# Reading an antibody interface on 4a-hydroxytetrahydrobiopterin dehydratase

The surface this antibody Fv covers is mostly helical, with small hydrophobic side chains lying among charged ones. It belongs to 4a-hydroxytetrahydrobiopterin dehydratase from Acidobacteriota. All structures and binding effects here are computed, not measured.

Target: MTWIEKDNALEREIRTPDFLSAFNLVSRLVAPAEALNHHPDVAFGWGYVRIRLTTHDAGGLTDKDRTLAARIDEAIKPFAG

Starting antibody: VH: DVQLQESGPSLVKPSQTLSLTCSVTGDSSSLLLWSWIRKFPGNRLEYMGYVLLNGFPEYNPSLKSRISITRDTSKNQYYLDLNSVTTEDTATYYCANLSKGYWGQGTLVTVSA VL: DIVLTQSPATLSVTPGNSVSLSCRASQSVDLLLHWYQQKSHESPRLLIKATDERMSGIPSRFSGSGSGTDFTLSINSVETEDFGMYFCQQAFTDPYTFGGGTKLEIK

Computed backbone of the complex, before any changes:
């Protein structure tokens, strides 16, 4: 299991080799978010990407957060192993 | 209010490169992802790939060795190049933003000697 | 690749009656299943996004339901403008794939 449920959100951190790899991983999140019309909060830097999923106007997790998590896992398989 | 129009040759010879342009007009400032889809004779649809506004592309693995999708943001145009075509590449080609459901009119490309 | 099987291939209906169109996926696509309408000589028109989210401008007689592998597009009180092809499309895994379509025609 790679997603952690914390503070009414799903969170995942992915280690990357460098900053460019982190940026490319973030670019892969765009298609999942647009397909579901549901968007993550993302922070990234040299060697990492942190993703946080929650439904802000629901004040917590919804099925969209879980679906987006599963879709993101599919999109980033080459990076996360 | 967003309009997409495909343009390019209607006839391409085998082994050549098929090159198409998608011109986008209207308020597209919030649209980040632009796709190409083709429809074969017999109504089978195939997703070909996309390009993001920042230039990042993703391709259908079945086409990966032959396809390039690029863009020119100053012209608001998106391009498809498909190398080494055969008669099996005869199809109607559409550009689209799939998240909002905007599709071009489609352009029929016939690959024939 | 995920195979989407649409049934029936052809559905004949008298205007005013209601119909349901089926799309079955070879493996789970979660909620990421879209529905399109395509009339002769037109481009596809997105009707329903992510199982049940009706797009702006689509009549309320269209609705979607399902999850995982089994999805349904319902059309209440079919109108003459509704005749044409209907395709499902999954957006869960790469590459995206389309179903073979259901033709809705006048009975």
């Amino acid at each position: 299991m790679t997603w952690i449920e914390k503070d009414n959100a799903l969170e995942r951190e992915i280690r990357t080799p460098d900053f460019l790899s982190a940026f490319n991983l973030v670019s892969r999140l765009v298609a999942p978010a647009e397909a579901l019309n549901h968007h993550p909060d993302v922070a990234f830097g040299w060697g990492y990407v942190r993703i946080r999923l929650t439904t802000h106007d629901a004040g917590g997790l919804t099925d969209k957060d879980r679906t987006l998590a599963a879709r993101i896992d599919e999109a980033i398989k080459p990076f996360a192993g | 209010d967003v309009q997409l129009q495909e343009s390019g040759p209607s006839l391409v010879k085998p082994s050549q490169t098929l090159s198409l342009t998608c011109s986008v007009t209207g308020d597209s400032s919030s649209l980040l992802l632009w796709s190409w889809i083709r429809k074969f004779p017999g109504n089978r649809l195939e997703y070909m790939g996309y390009v993001l506004l920042n230039g990042f592309p993703e391709y259908n693995p079945s086409l990966k060795s032959r396809i390039s999708i690029t863009r020119d943001t100053s012209k608001n145009q998106y391009y498809l190049d498909l190398n080494s075509v055969t008669t099996e590449d005869t199809a109607t080609y559409y550009c689209a933003n799939l998240s909002k459901g905007y599709w071009g009119q489609g352009t029929l490309v016939t690959v024939s000697a | 690749d995920i195979v989407l099987t649409q049934s029936p291939a052809t559905l004949s209906v008298t205007p005013g009656n209601s119909v349901s169109l089926s799309c079955r996926a070879s493996q789970s696509v979660d909620l990421l299943l879209h529905w399109y309408q395509q009339k002769s000589h037109e481009s596809p028109r997105l009707l329903i996004k992510a199982t049940d989210e009706r797009m702006s401008g689509i009549p309320s007689r269209f609705s979607g339901s399902g999850s995982g592998t089994d999805f349904t597009l319902s059309i209440n009180s079919v109108e003459t403008e509704d005749f044409g092809m209907y395709f499902c499309q999954q957006a869960f895994t790469d590459p995206y794939t389309f179903g073979g379509g259901t033709k809705l025609e006048i009975k």

H: and L: mark heavy- and light-chain residues, numbered sequentially along each chain; target residues have no prefix. Initially, the heavy chain covers S27, R28, V30, A31 and E34, while the light chain spans E34 to L36 and the helix from K64 to E74. Each candidate is compared with its parent, the best design so far.

## L:L32Y + L:A50L + L:D94I

Do bulkier, uncharged side chains suit the light chain? This candidate is a poorer predicted binder. L:Y32 hydrogen-bonds to the T67 backbone but gives up leucine's contacts with A35 and L36, although L:L50 now meets L36. L:I94 cannot keep aspartate's salt bridge to R71, and hydrogen bonds to E34 disappear elsewhere.

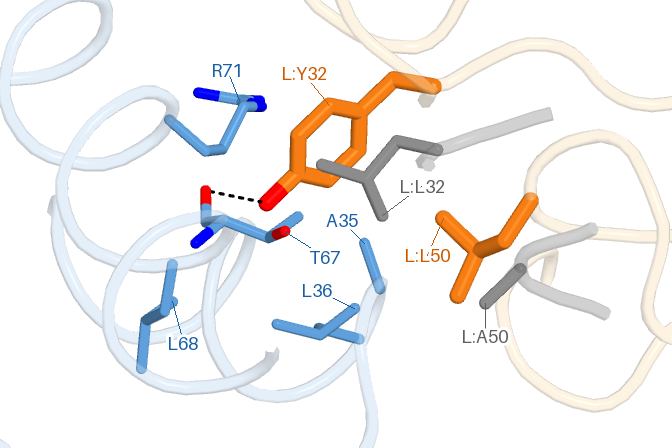
L:L32Y and L:A50L near L36, T67 and R71, with old side chains gray, new ones orange and target residues blue. These views use one predicted model apiece and draw its polar contacts as dashes; the text counts only contacts that most of the models share.

## H:G101S + L:L32Y

What if that tyrosine accompanies a serine in CDR-H3? The pair is predicted to be severely damaging. L:Y32 keeps leucine's contacts and hydrogen-bonds to the P32 backbone, while H:S101 makes no lasting contact. The cost may lie elsewhere: H:Y50 leaves A31, and L:D94 loses R71.

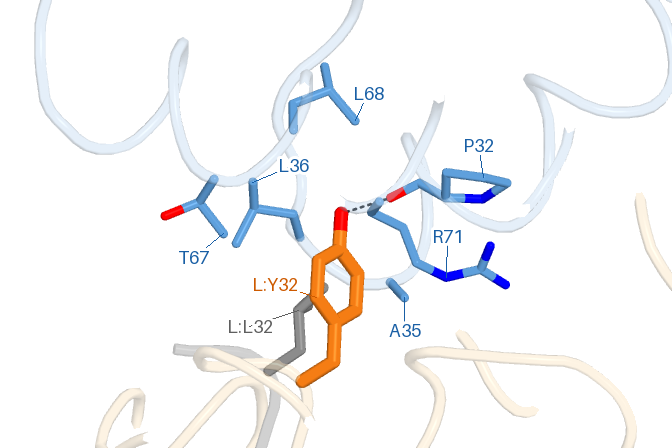
L:L32Y among P32, A35, L36, T67 and R71.

## H:L52I + H:S99T + L:K49E

How do two conservative swaps and a charge reversal fare? They make a poorer predicted binder. H:I52 keeps V30 but loses S27, and H:T99 touches E34 without serine's hydrogen bond. L:E49 abandons A35 and cannot donate lysine's hydrogen bond to the E34 backbone.

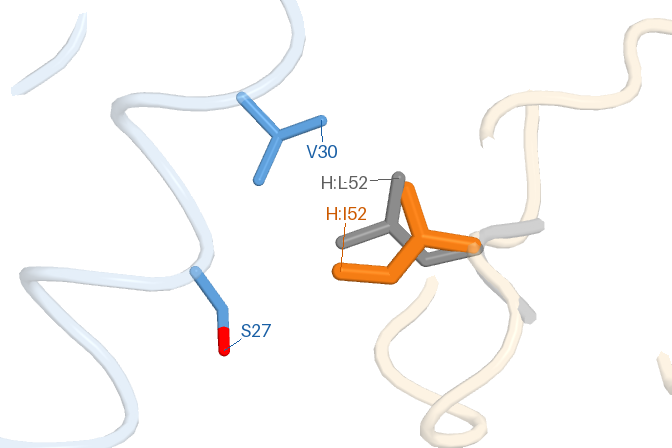
H:L52I beside S27 and V30.

## H:L32A + H:E58I + L:Y96R

What follows from trimming a leucine, removing an acid and adding an arginine? The combination is predicted to be damaging. H:A32 no longer reaches V30, and H:I58 forfeits the salt bridge to R28. L:R96 only grazes A31 and A35, apparently offering little in return.

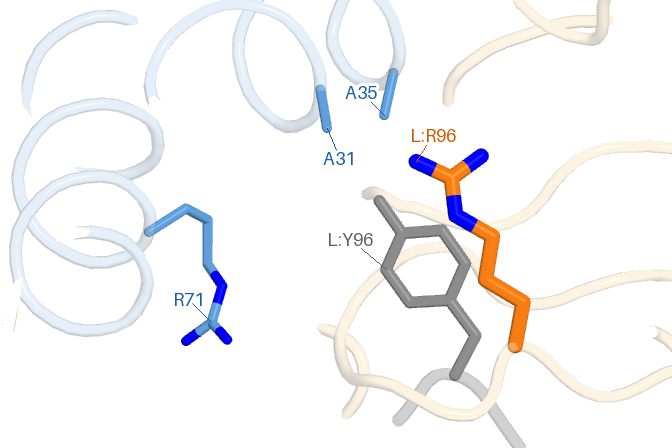
L:Y96R near A31, A35 and R71.

## L:E53P + L:D94T

What happens when two light-chain acids become neutral? The result is a far poorer predicted binder. The parent's acids pair with K64 and R71. Losing those charges, or straining a loop with proline, could be responsible, but the complex cannot be modelled reliably enough to tell.

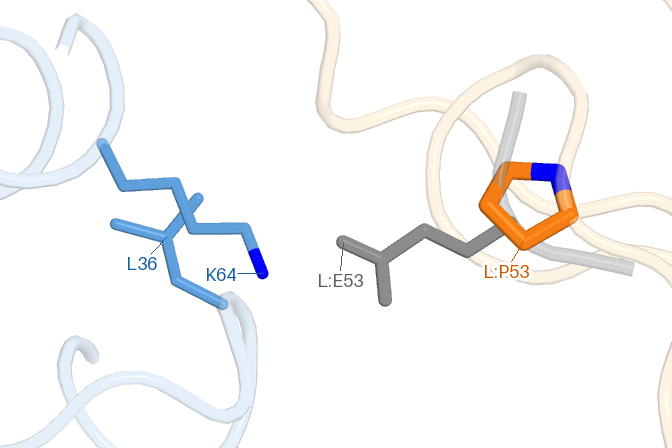
L:E53P near L36 and K64.

## H:L53V + H:S99N + L:D30Y

Does an aromatic ring in CDR-L1 fit alongside two modest heavy-chain swaps? This candidate is a better predicted binder and becomes the parent. L:Y30 trades aspartate's hydrogen bond to T67 for packing across T67 and A70, and neighboring L:L31 gains D63 and T67. H:N99 hydrogen-bonds to the A35 backbone instead of E34; H:V53 has no stable contact. Broader packing may help, though no mutation is isolated.

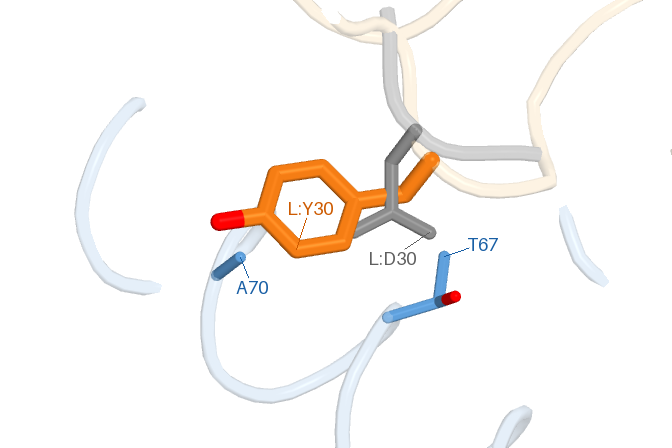
L:D30Y beside T67 and A70.

## L:L32Y + L:A91L

How does tyrosine at L:32 fare with a larger residue in CDR-L3? The pair is predicted to be advantageous and is carried forward. L:Y32 adds packing and a backbone hydrogen bond at P32. L:L91 reaches A35 while its backbone still bonds to R71, although the L:D94 salt bridge is lost. Given the earlier tyrosine candidates, the ring's value seems to depend on its surroundings.

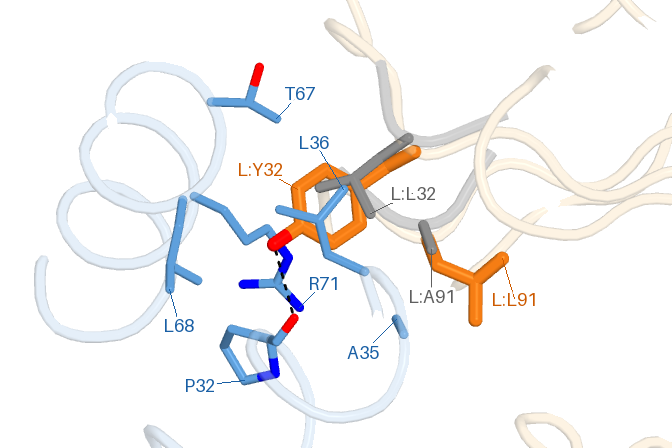
L:L32Y and L:A91L near P32, A35, L36 and R71.

## H:N99S + L:Y32L + L:T93S

What do two reversions and a smaller hydroxyl residue do? They are predicted to be tolerated, and the parent stays. L:L32 loses P32, but H:S99 regains its hydrogen bond to E34, L:S93 keeps the one to E74, and nearby CDR-L1 packing grows. These changes may offset one another.

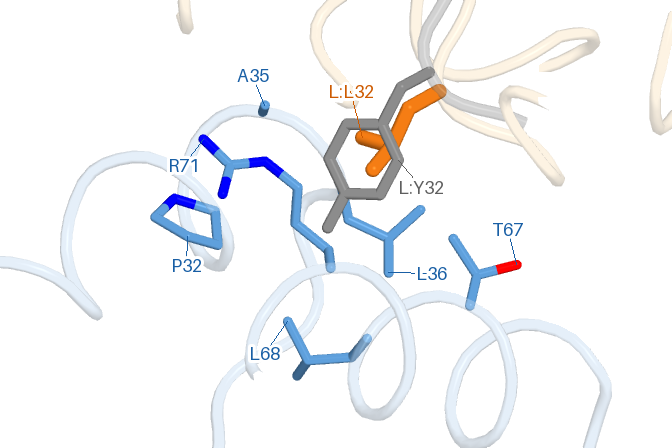
L:Y32L among P32, A35, L36, T67 and R71.

## H:N99Y + L:Y32E + L:T93Y

Can those same positions take tyrosines and a glutamate? This is a much poorer predicted binder. Of the former ring's partners, L:E32 retains only L36, and its charge probably suits this largely nonpolar patch badly. L:Y93 loses the hydrogen bond to E74, while H:Y99 keeps contact with E34 and A35.

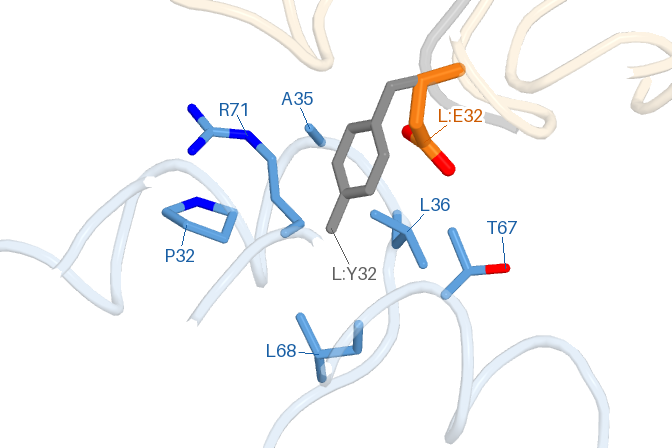
L:Y32E near P32, A35, L36, T67 and R71.

## L:K49F + L:P95H

What about a framework phenylalanine and a histidine in CDR-L3? Together they give a better predicted binder, the new parent. L:F49 rests against N37 instead of E34 and A35. L:H95 makes no lasting contact, but adjacent L:D94 now forms salt bridges with R28 and R71, even as L:T93 and L:Y96 lose hydrogen bonds. Removing proline may let the loop reposition its acid.

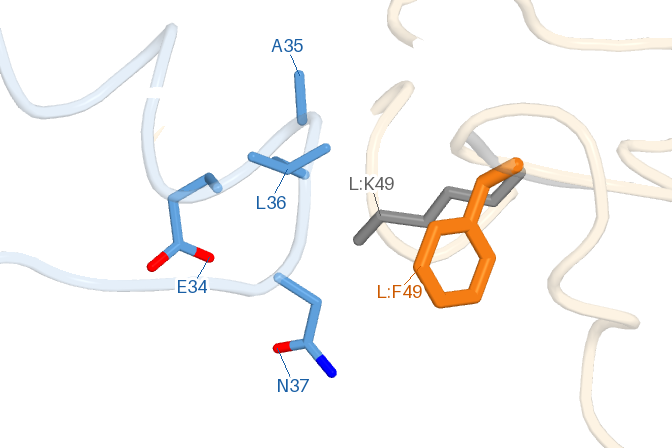
L:K49F beside E34, A35, L36 and N37.

## H:L52F + L:E53I + L:L91N

How does the interface take an added ring and two polarity switches? They are predicted to be highly damaging, and no dependable binding arrangement emerges. The parent's residues supply packing at S27, V30 and A35 and the K64 salt bridge; disturbing any of these could matter.

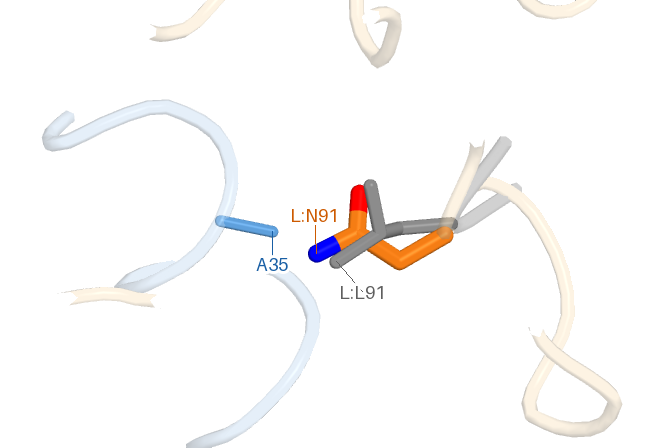
L:L91N beside A35.

## H:S28F + H:S30G + H:W34R

Does remodelling CDR-H1 matter? It is predicted to be tolerated, leaving the parent in place. None of these positions holds the target before or after, and a new contact between H:F56 and N24 brings no evident gain.

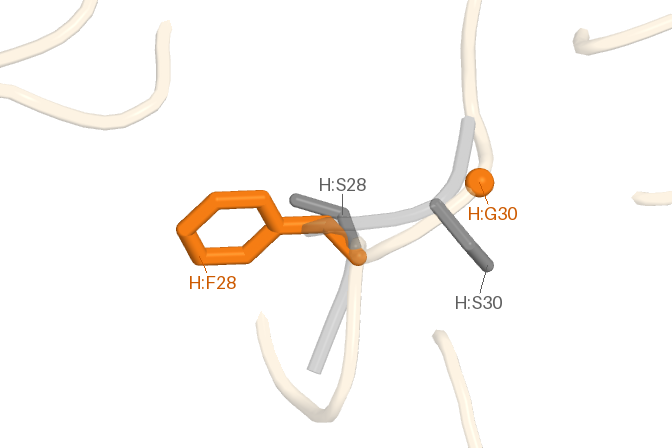
H:S28F and H:S30G, with no target residue close enough to draw.

## H:S30G + L:D52S

What if the glycine comes with one less acid in CDR-L2? Predicted binding is essentially unchanged, so the parent remains. Neither position engages the target in either form.

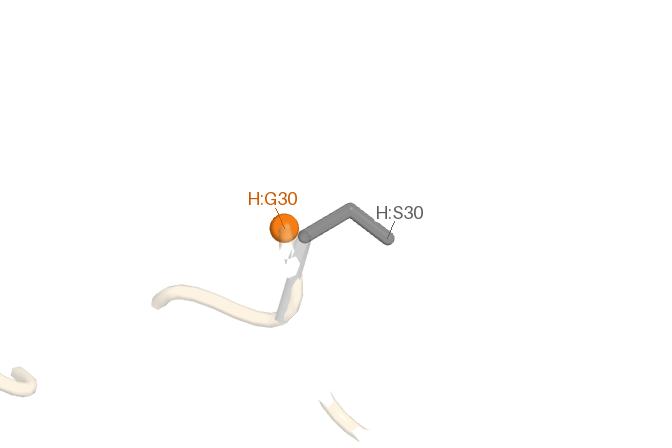
H:S30G, with no target residue within drawing range.

## L:T51A + L:M55E

Can CDR-L2 lose a hydroxyl and gain a charge? The candidate is a comparable predicted binder and is not kept. Both positions lack stable target contacts; elsewhere, H:F56 gains N24 while H:N54 loses its hydrogen bond to S27.

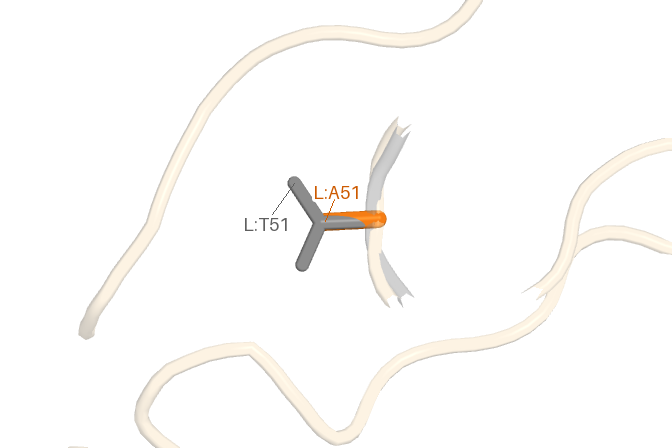
L:T51A, with no target residue near enough to show.

## L:Y32A + L:H95P

What comes of shrinking the tyrosine and restoring the proline? The candidate is a far poorer predicted binder. L:A32 merely brushes L36 and T67, and L:D94 loses its salt bridges to R28 and R71. Lost packing and a stiffer loop may both contribute, despite new hydrogen bonds elsewhere.

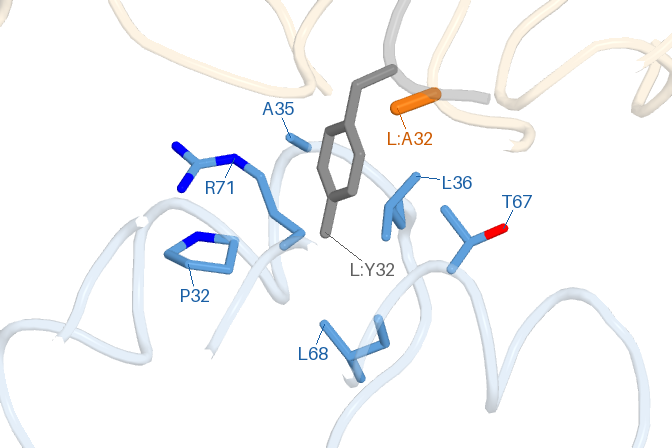
L:Y32A among P32, A35, L36, T67 and R71.

## H:Y50L + H:F56Y

How sensitive are the aromatic positions of CDR-H2? These mutations are predicted to be tolerated, and the parent is retained. H:L50 leaves A31, and H:Y56 gives up S27 and R28 to skim N24. H:V53 takes over S27 and V30 from H:L52, suggesting that this loop can redistribute its packing.

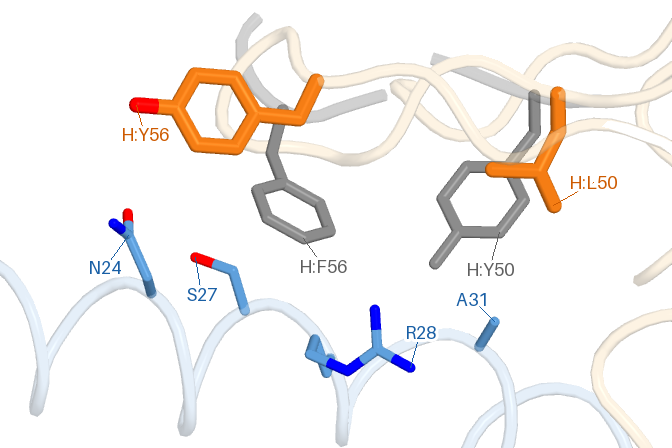
H:Y50L and H:F56Y near N24, S27, R28 and A31.

## The resulting antibody

The best design carries H:L53V + H:S99N + L:D30Y + L:L32Y + L:K49F + L:A91L + L:P95H. It is a far better predicted binder than the starting antibody, with a confidently modelled interface.

Final antibody: VH: DVQLQESGPSLVKPSQTLSLTCSVTGDSSSLLLWSWIRKFPGNRLEYMGYVLVNGFPEYNPSLKSRISITRDTSKNQYYLDLNSVTTEDTATYYCANLNKGYWGQGTLVTVSA VL: DIVLTQSPATLSVTPGNSVSLSCRASQSVYLYLHWYQQKSHESPRLLIFATDERMSGIPSRFSGSGSGTDFTLSINSVETEDFGMYFCQQLFTDHYTFGGGTKLEIK

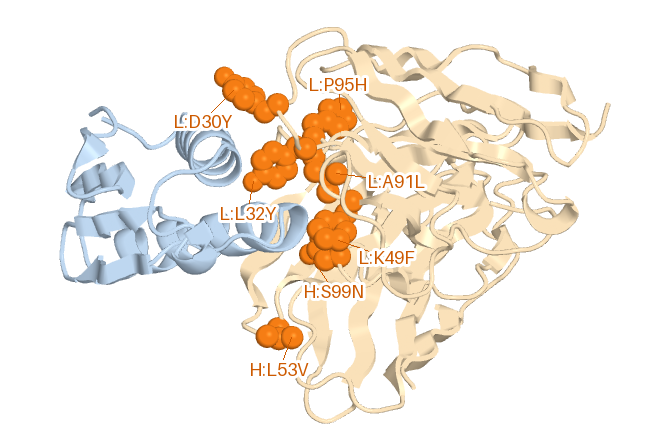
The final complex, with the target pale blue, the binder pale orange and mutated side chains as orange spheres.

## What this target wants

The predictions favor a substantial, uncharged side chain at L:32, tyrosine or leucine, lying across A35, L36, T67 and R71. Around it they favor L:L91 against A35, L:Y30 over T67 and A70, and L:F49 against N37, although each arrived with other mutations. L:F92, never varied, covers A70, R71 and E74.

They also favor acids facing the target's basic residues: L:E53 for K64, H:E58 for R28, and L:D94 for R28 and R71, perhaps helped by histidine rather than proline at L:95. Heavy-chain packing around S27, V30 and A31 appears more adaptable.

Avoid alanine or glutamate at L:32, and avoid removing those acids: every candidate that does either is a poorer predicted binder, though always with accompanying mutations. Changes confined to positions without target contacts offer no predicted gain.